An antibody Fv against an archaeal prefoldin alpha subunit

The antibody fragment studied here covers a mostly helical surface of an archaeal prefoldin alpha subunit, where stretches near the two ends of the chain present hydrophobic side chains among acidic and basic ones. All structures are models, and whether a mutation strengthens, weakens or maintains binding is decided by calculation rather than measurement.

The target sequence is: MNKNDLLVKFAYLKEQGEIIVKNIAILEERLTETLIAKNTLEELKKVGKGELLVPIGGGCFIETELKNLDSVTINIGGGVSKEASVEESLSKLDENAENIRKMLMHTRENLSKIENDLAAVDKELRKQK

The starting Fv is: VH: EVKLVESEGGLVQPGSSMKFSCTASGFFLRFYSMAWVRQVPGKGLEWVANISPAGGDTDYLDSLKSRFIISRDNAKNILYLQMSSLKSEDTATYYCAREDHVYTLGYWGQGTTLTVSS VL: DIVMTQSQKFMSTSVGDRVSVTCKASQNTGKYLAWYQQKPGQSPKALIYSATKRLSGVPDRFTGSGSGTDFTLTINNVQSEDLAYFCQQGYNGKLTFGGGTKLEIK

Binder residues are marked HC (heavy chain) or LC (light chain) and numbered sequentially along each chain; unmarked residues belong to the target. Each variant is built on and compared with the baseline, the best design up to that point.

The first variant has leucine in place of HC Pro53, threonine in place of LC Asn92 and aspartate in place of LC Gly93. Predicted affinity rises. Neither the proline nor the glycine has a steady contact, whereas the leucine packs against Leu118 and Asp122 and the aspartate forms a salt bridge with Lys129. LC Thr92, like its predecessor, only grazes Lys129. The added packing and charge pairing may outweigh a few contacts lost elsewhere, and all three mutations enter the baseline.

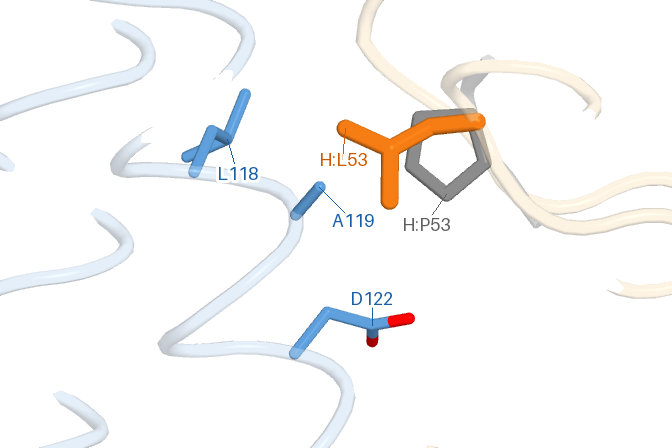
Leucine in place of HC Pro53 near Leu118, Ala119 and Asp122, with the old side chain gray, the new one orange and target residues blue. Dashes in these pictures mark polar contacts in a single prediction; the description keeps to bonds found in a majority of the models.

With serine in place of HC Phe31 and tryptophan in place of LC Tyr91, the Fv is expected to be a much weaker binder. The phenyl ring lies across Lys14, Gly17, Glu18, Val21 and Leu118, of which serine reaches only Lys14. The tryptophan keeps a backbone hydrogen bond to Lys129 and adds packing, so the uncovered hydrophobic patch is the likelier cause.

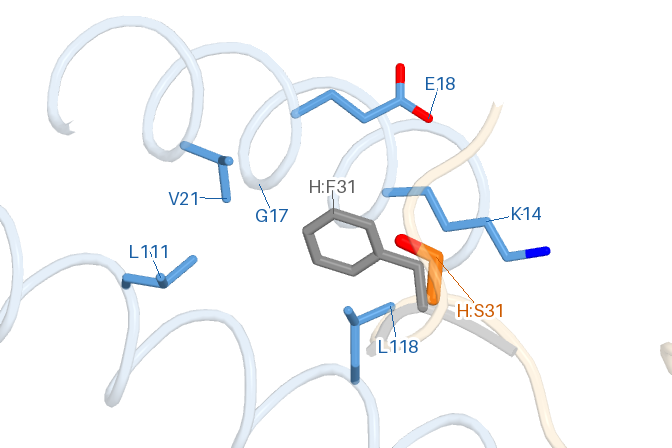
Serine in place of HC Phe31, with Lys14, Gly17, Glu18, Val21, Leu111 and Leu118.

Aspartate in place of HC Val102, together with asparagine in place of LC Gly30, gives a better predicted binder. The valine's packing on Arg126 is exchanged for a salt bridge with Lys3, which plausibly suits this basic region. The asparagine merely brushes Lys129, and HC Phe31 gains a backbone hydrogen bond to Lys14. Both mutations are carried forward.

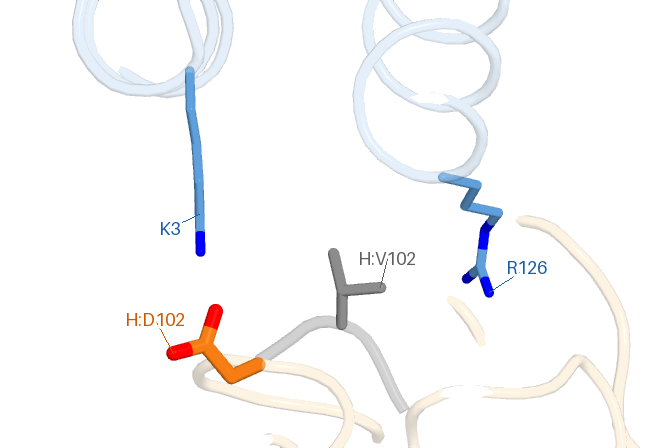
Aspartate in place of HC Val102, with Lys3 and Arg126.

The next variant has tryptophan in place of HC Phe31 and glycine in place of HC Leu53, and predicted affinity falls. The larger ring reaches Leu111 and Glu115 but loses Val21 and the hydrogen bond to Lys14. Glycine gives up the leucine's packing on Phe10, Leu118 and Asp122, and HC Ser33 loses its hydrogen bond to Arg126. Either mutation could be responsible.

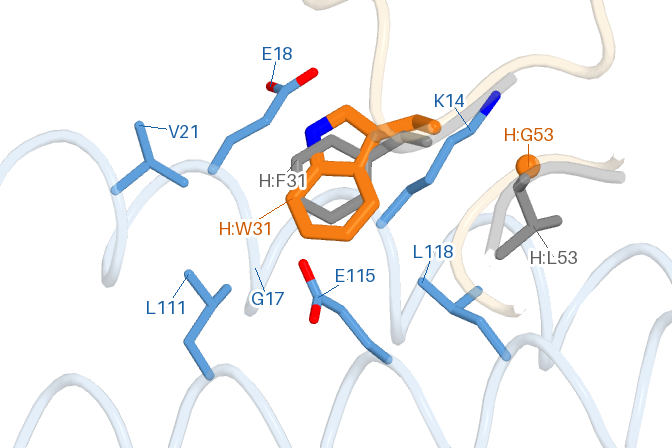
Tryptophan in place of HC Phe31 and glycine in place of HC Leu53, with target residues including Val21, Leu111 and Leu118.

Glycine in place of both HC His101 and LC Asn30 leaves predicted affinity about the same, and the baseline stands. The histidine has no steady contact and the asparagine only a marginal one with Lys129, so little is given up. This suggests that the earlier gain owes more to HC Asp102 than to LC Asn30.

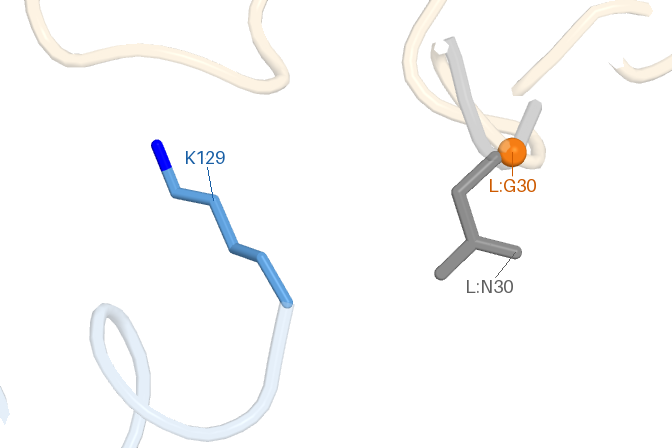
Glycine in place of LC Asn30, with Lys129.

A variant with tyrosine in place of HC Phe28 and serine in place of HC Thr104 is expected to bind about as well as the baseline and is not adopted. Both aromatic rings rest on Glu18, Val21 and Lys22, the hydroxyl adding no evident interaction. Neither residue at HC 104 engages the target steadily.

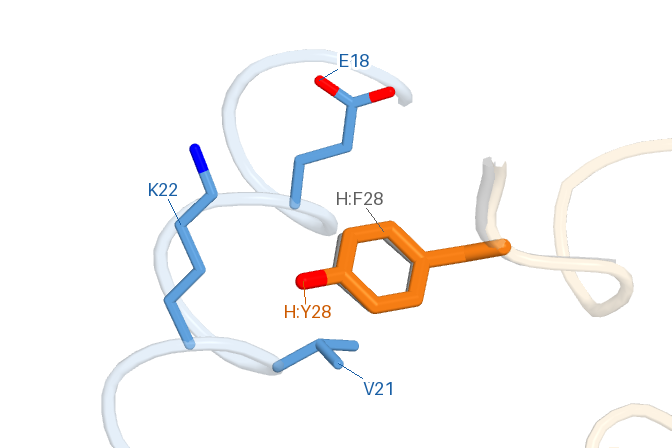
Tyrosine in place of HC Phe28, with Glu18, Val21 and Lys22.

With leucine in place of HC Phe28, phenylalanine in place of HC Tyr103 and valine in place of LC Tyr91, predicted affinity holds level and the baseline is retained. Leucine keeps Glu18 and Val21 but misses Lys22. Phenylalanine keeps Arg126 and Lys129 and adds Leu125, while valine still packs on Lys129 without the backbone hydrogen bond. Nonpolar contact seems largely sufficient here, although a salt bridge gained between LC Asp93 and Lys129 may offset small losses.

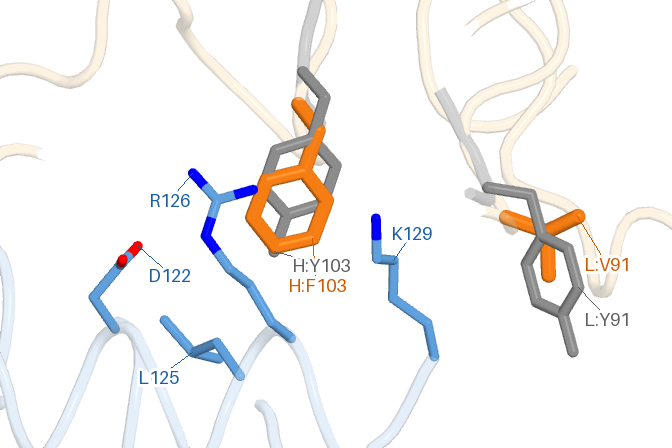
Phenylalanine in place of HC Tyr103 and valine in place of LC Tyr91, with Asp122, Leu125, Arg126 and Lys129.

Glycine in place of HC Ser52 and leucine in place of LC Tyr91 yield a comparable predicted binder, which is not kept. The serine has only a glancing contact with Asp122 to lose. Leucine preserves both the packing and the backbone hydrogen bond at Lys129, so an aromatic ring appears unnecessary there.

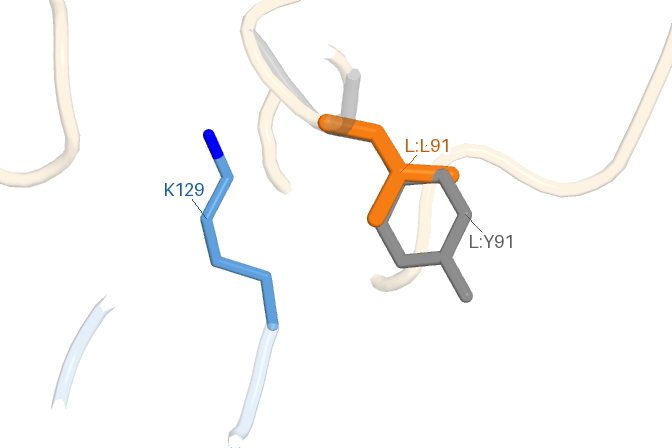
Leucine in place of LC Tyr91, with Lys129.

When the Fv carries lysine in place of HC Phe28 and glutamate in place of LC Tyr91, predicted affinity falls sharply. The lysine retains only Val21. The glutamate, despite its complementary charge, scarcely reaches Lys129, and the bridge from HC Asp102 to Lys3 disappears. Charged groups seem to be poor substitutes for nonpolar packing at one or both positions.

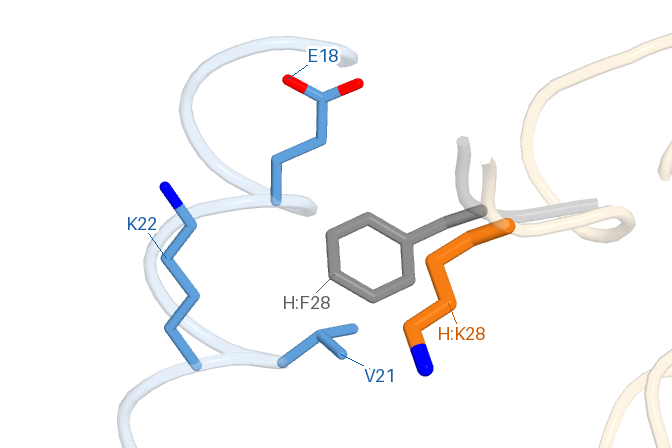
Lysine in place of HC Phe28, with Glu18, Val21 and Lys22.

Another variant combines lysine in place of HC Ser52, isoleucine in place of HC Leu53 and leucine in place of LC Gly90. Predicted affinity is essentially unchanged, and so is the baseline. Isoleucine covers the leucine's partners plus Ala119. The lysine packs on Arg126 but brings like charges together, effects that may cancel. LC 90 bonds to Lys129 through the backbone with either residue.

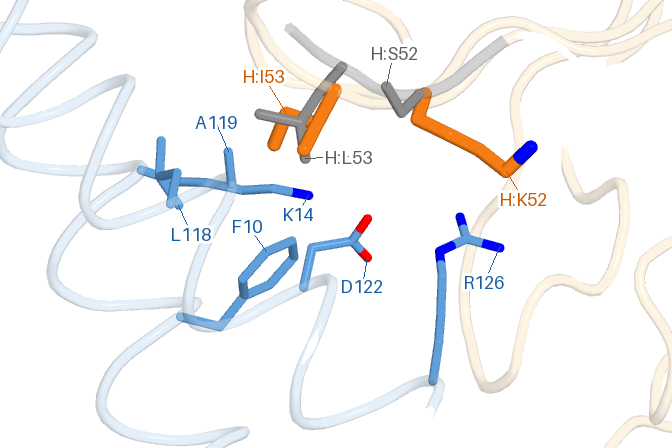
Isoleucine in place of HC Leu53 and lysine in place of HC Ser52, with target residues including Phe10, Leu118, Ala119, Asp122 and Arg126.

With aspartate in place of HC Tyr32 and leucine in place of HC Gly55, the Fv is expected to be a stronger binder. A faint contact with Lys14 becomes a salt bridge, and leucine packs on Ala119 where glycine makes no steady contact. HC Ala54 also settles against Glu115. These gains apparently outweigh two lost hydrogen bonds and the approach of HC Arg98 to the like-charged Lys14. Both mutations join the baseline.

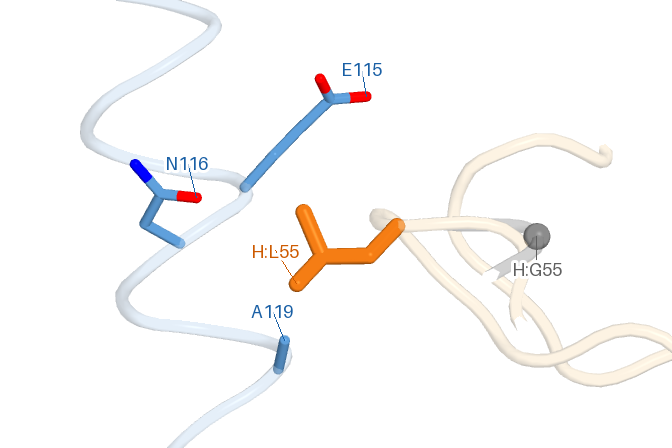
Leucine in place of HC Gly55, with Glu115, Asn116 and Ala119, the old binder being laid onto the new pose.

Alanine in place of HC Ser33 and tyrosine in place of HC Asp102 make little difference to predicted affinity and are not carried forward. The hydrogen bond to Arg126 goes, and the salt bridge with Lys3 gives way to packing. HC His101 now lies against Leu7, Phe10 and Leu125, which may compensate.

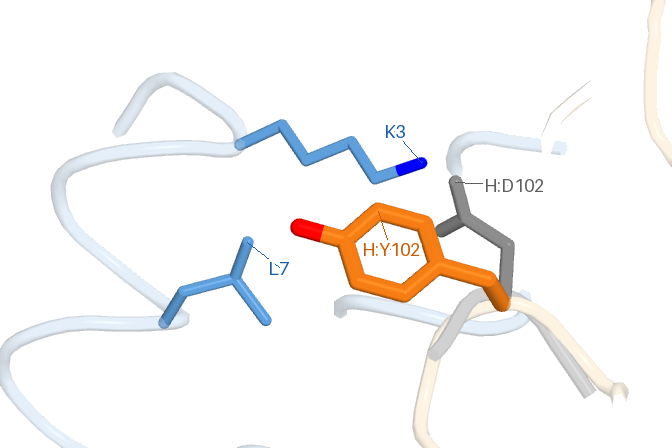
Tyrosine in place of HC Asp102, with Lys3 and Leu7.

The variant with tryptophan in place of HC Phe28, glycine in place of HC Leu53 and histidine in place of LC Tyr91 is a poorer predicted binder. Tryptophan misses Lys22, histidine hardly meets Lys129, and glycine again abandons Phe10, Leu118 and Asp122. Both variants with this glycine fare worse, which implicates the missing side chain without isolating it.

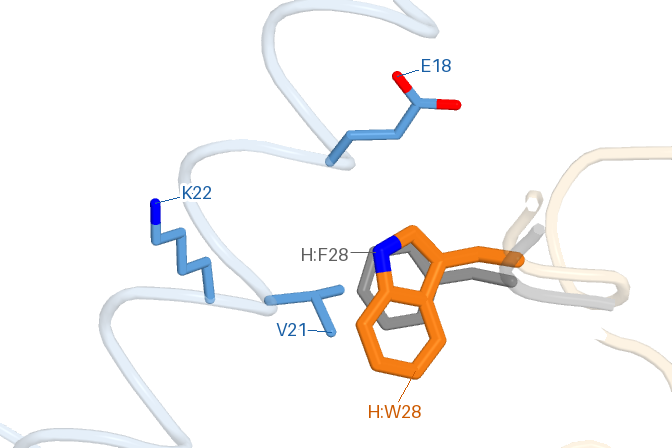
Tryptophan in place of HC Phe28, with Glu18, Val21 and Lys22.

With aspartate in place of HC Arg30 and phenylalanine in place of HC Leu55, predicted affinity falls steeply. The arginine's salt bridge with Glu115 is replaced by two neighboring negative charges. The phenylalanine keeps Ala119 and adds Asn116, so charge reversal is the more probable explanation.

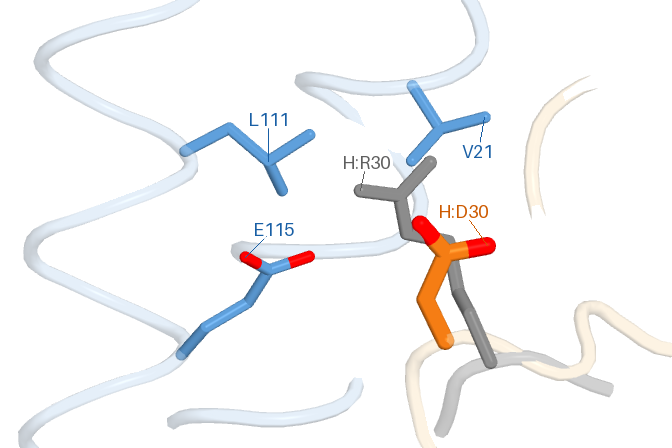
Aspartate in place of HC Arg30, with Val21, Leu111 and Glu115.

Serine in place of HC Phe31, valine in place of HC Tyr103 and methionine in place of LC Tyr91 produce a far poorer predicted binder. The three original rings cover the patch around Val21 and Leu118 as well as Arg126 and Lys129. The variant cannot be placed reliably on the target, so its contacts offer no explanation.

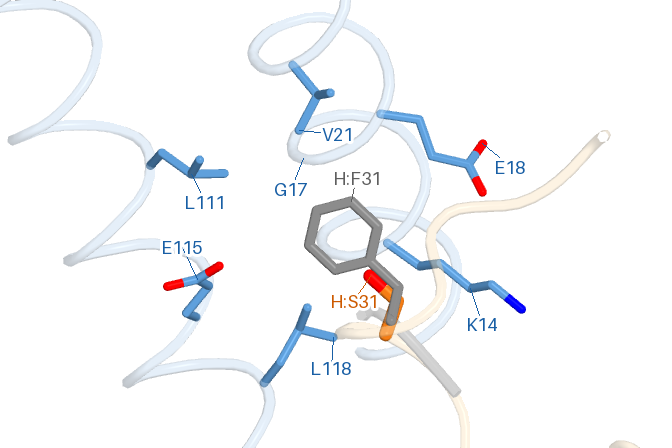
Serine in place of HC Phe31, with target residues including Lys14, Val21, Leu111 and Leu118.

With isoleucine in place of HC Phe31, tyrosine in place of LC Asn30 and leucine in place of LC Gly90, the Fv is expected to bind much more weakly. Isoleucine gains a backbone hydrogen bond to Lys14 but reaches neither Val21 nor Leu111, and the links from HC Ser33 to Arg126 and HC Asp102 to Lys3 vanish. The tyrosine has no steady contact, and LC Leu90 keeps its backbone bond to Lys129, as in its earlier, neutral variant. Hydrophobicity alone therefore seems insufficient at HC 31.

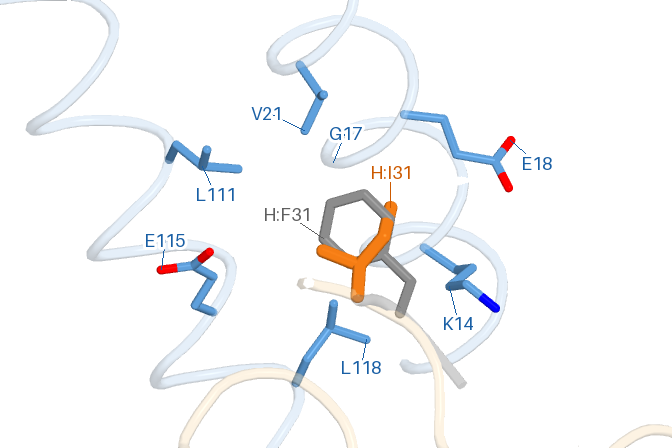
Isoleucine in place of HC Phe31, with target residues including Gly17, Val21, Leu111 and Leu118.

The best design overall carries HC Asp32, Leu53, Leu55 and Asp102 with LC Asn30, Thr92 and Asp93. It is a far better predicted binder than the starting Fv, and its interface is modelled with confidence.

Its sequence is: VH: EVKLVESEGGLVQPGSSMKFSCTASGFFLRFDSMAWVRQVPGKGLEWVANISLALGDTDYLDSLKSRFIISRDNAKNILYLQMSSLKSEDTATYYCAREDHDYTLGYWGQGTTLTVSS VL: DIVMTQSQKFMSTSVGDRVSVTCKASQNTNKYLAWYQQKPGQSPKALIYSATKRLSGVPDRFTGSGSGTDFTLTINNVQSEDLAYFCQQGYTDKLTFGGGTKLEIK

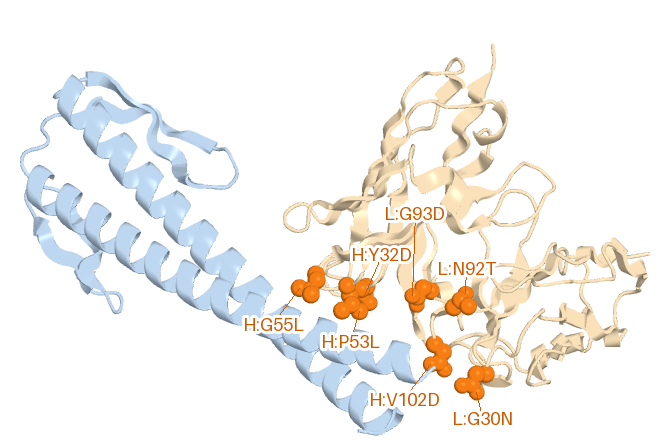
The final complex, with the target pale blue, the binder pale orange and side chains that differ from the start as orange spheres.

The predictions favor a hydrophobic center bordered by matched charges. Phenylalanine at HC 31 spans Gly17, Val21, Leu111 and Leu118, and every variant replacing it fares worse, though always alongside other mutations. HC 53 suits leucine or isoleucine against Phe10 and Leu118, and HC Leu55 extends the packing to Ala119. Phenylalanine, tyrosine or leucine serves at HC 28, an aromatic ring at HC 103, and tyrosine, leucine or valine at LC 91.

Around this center, the models favor arginine at HC 30 for Glu115, aspartate at HC 32 for Lys14, and the unvaried HC Glu99 for Arg126. HC 102 can meet Lys3 with aspartate, or apparently with tyrosine. The salt bridge from LC Asp93 comes and goes, and is absent from the final model. The predictions argue against shrinking or enlarging HC Phe31, glycine at HC 53, an acid at HC 30, and trading the packing at HC 28 and LC 91 for charge.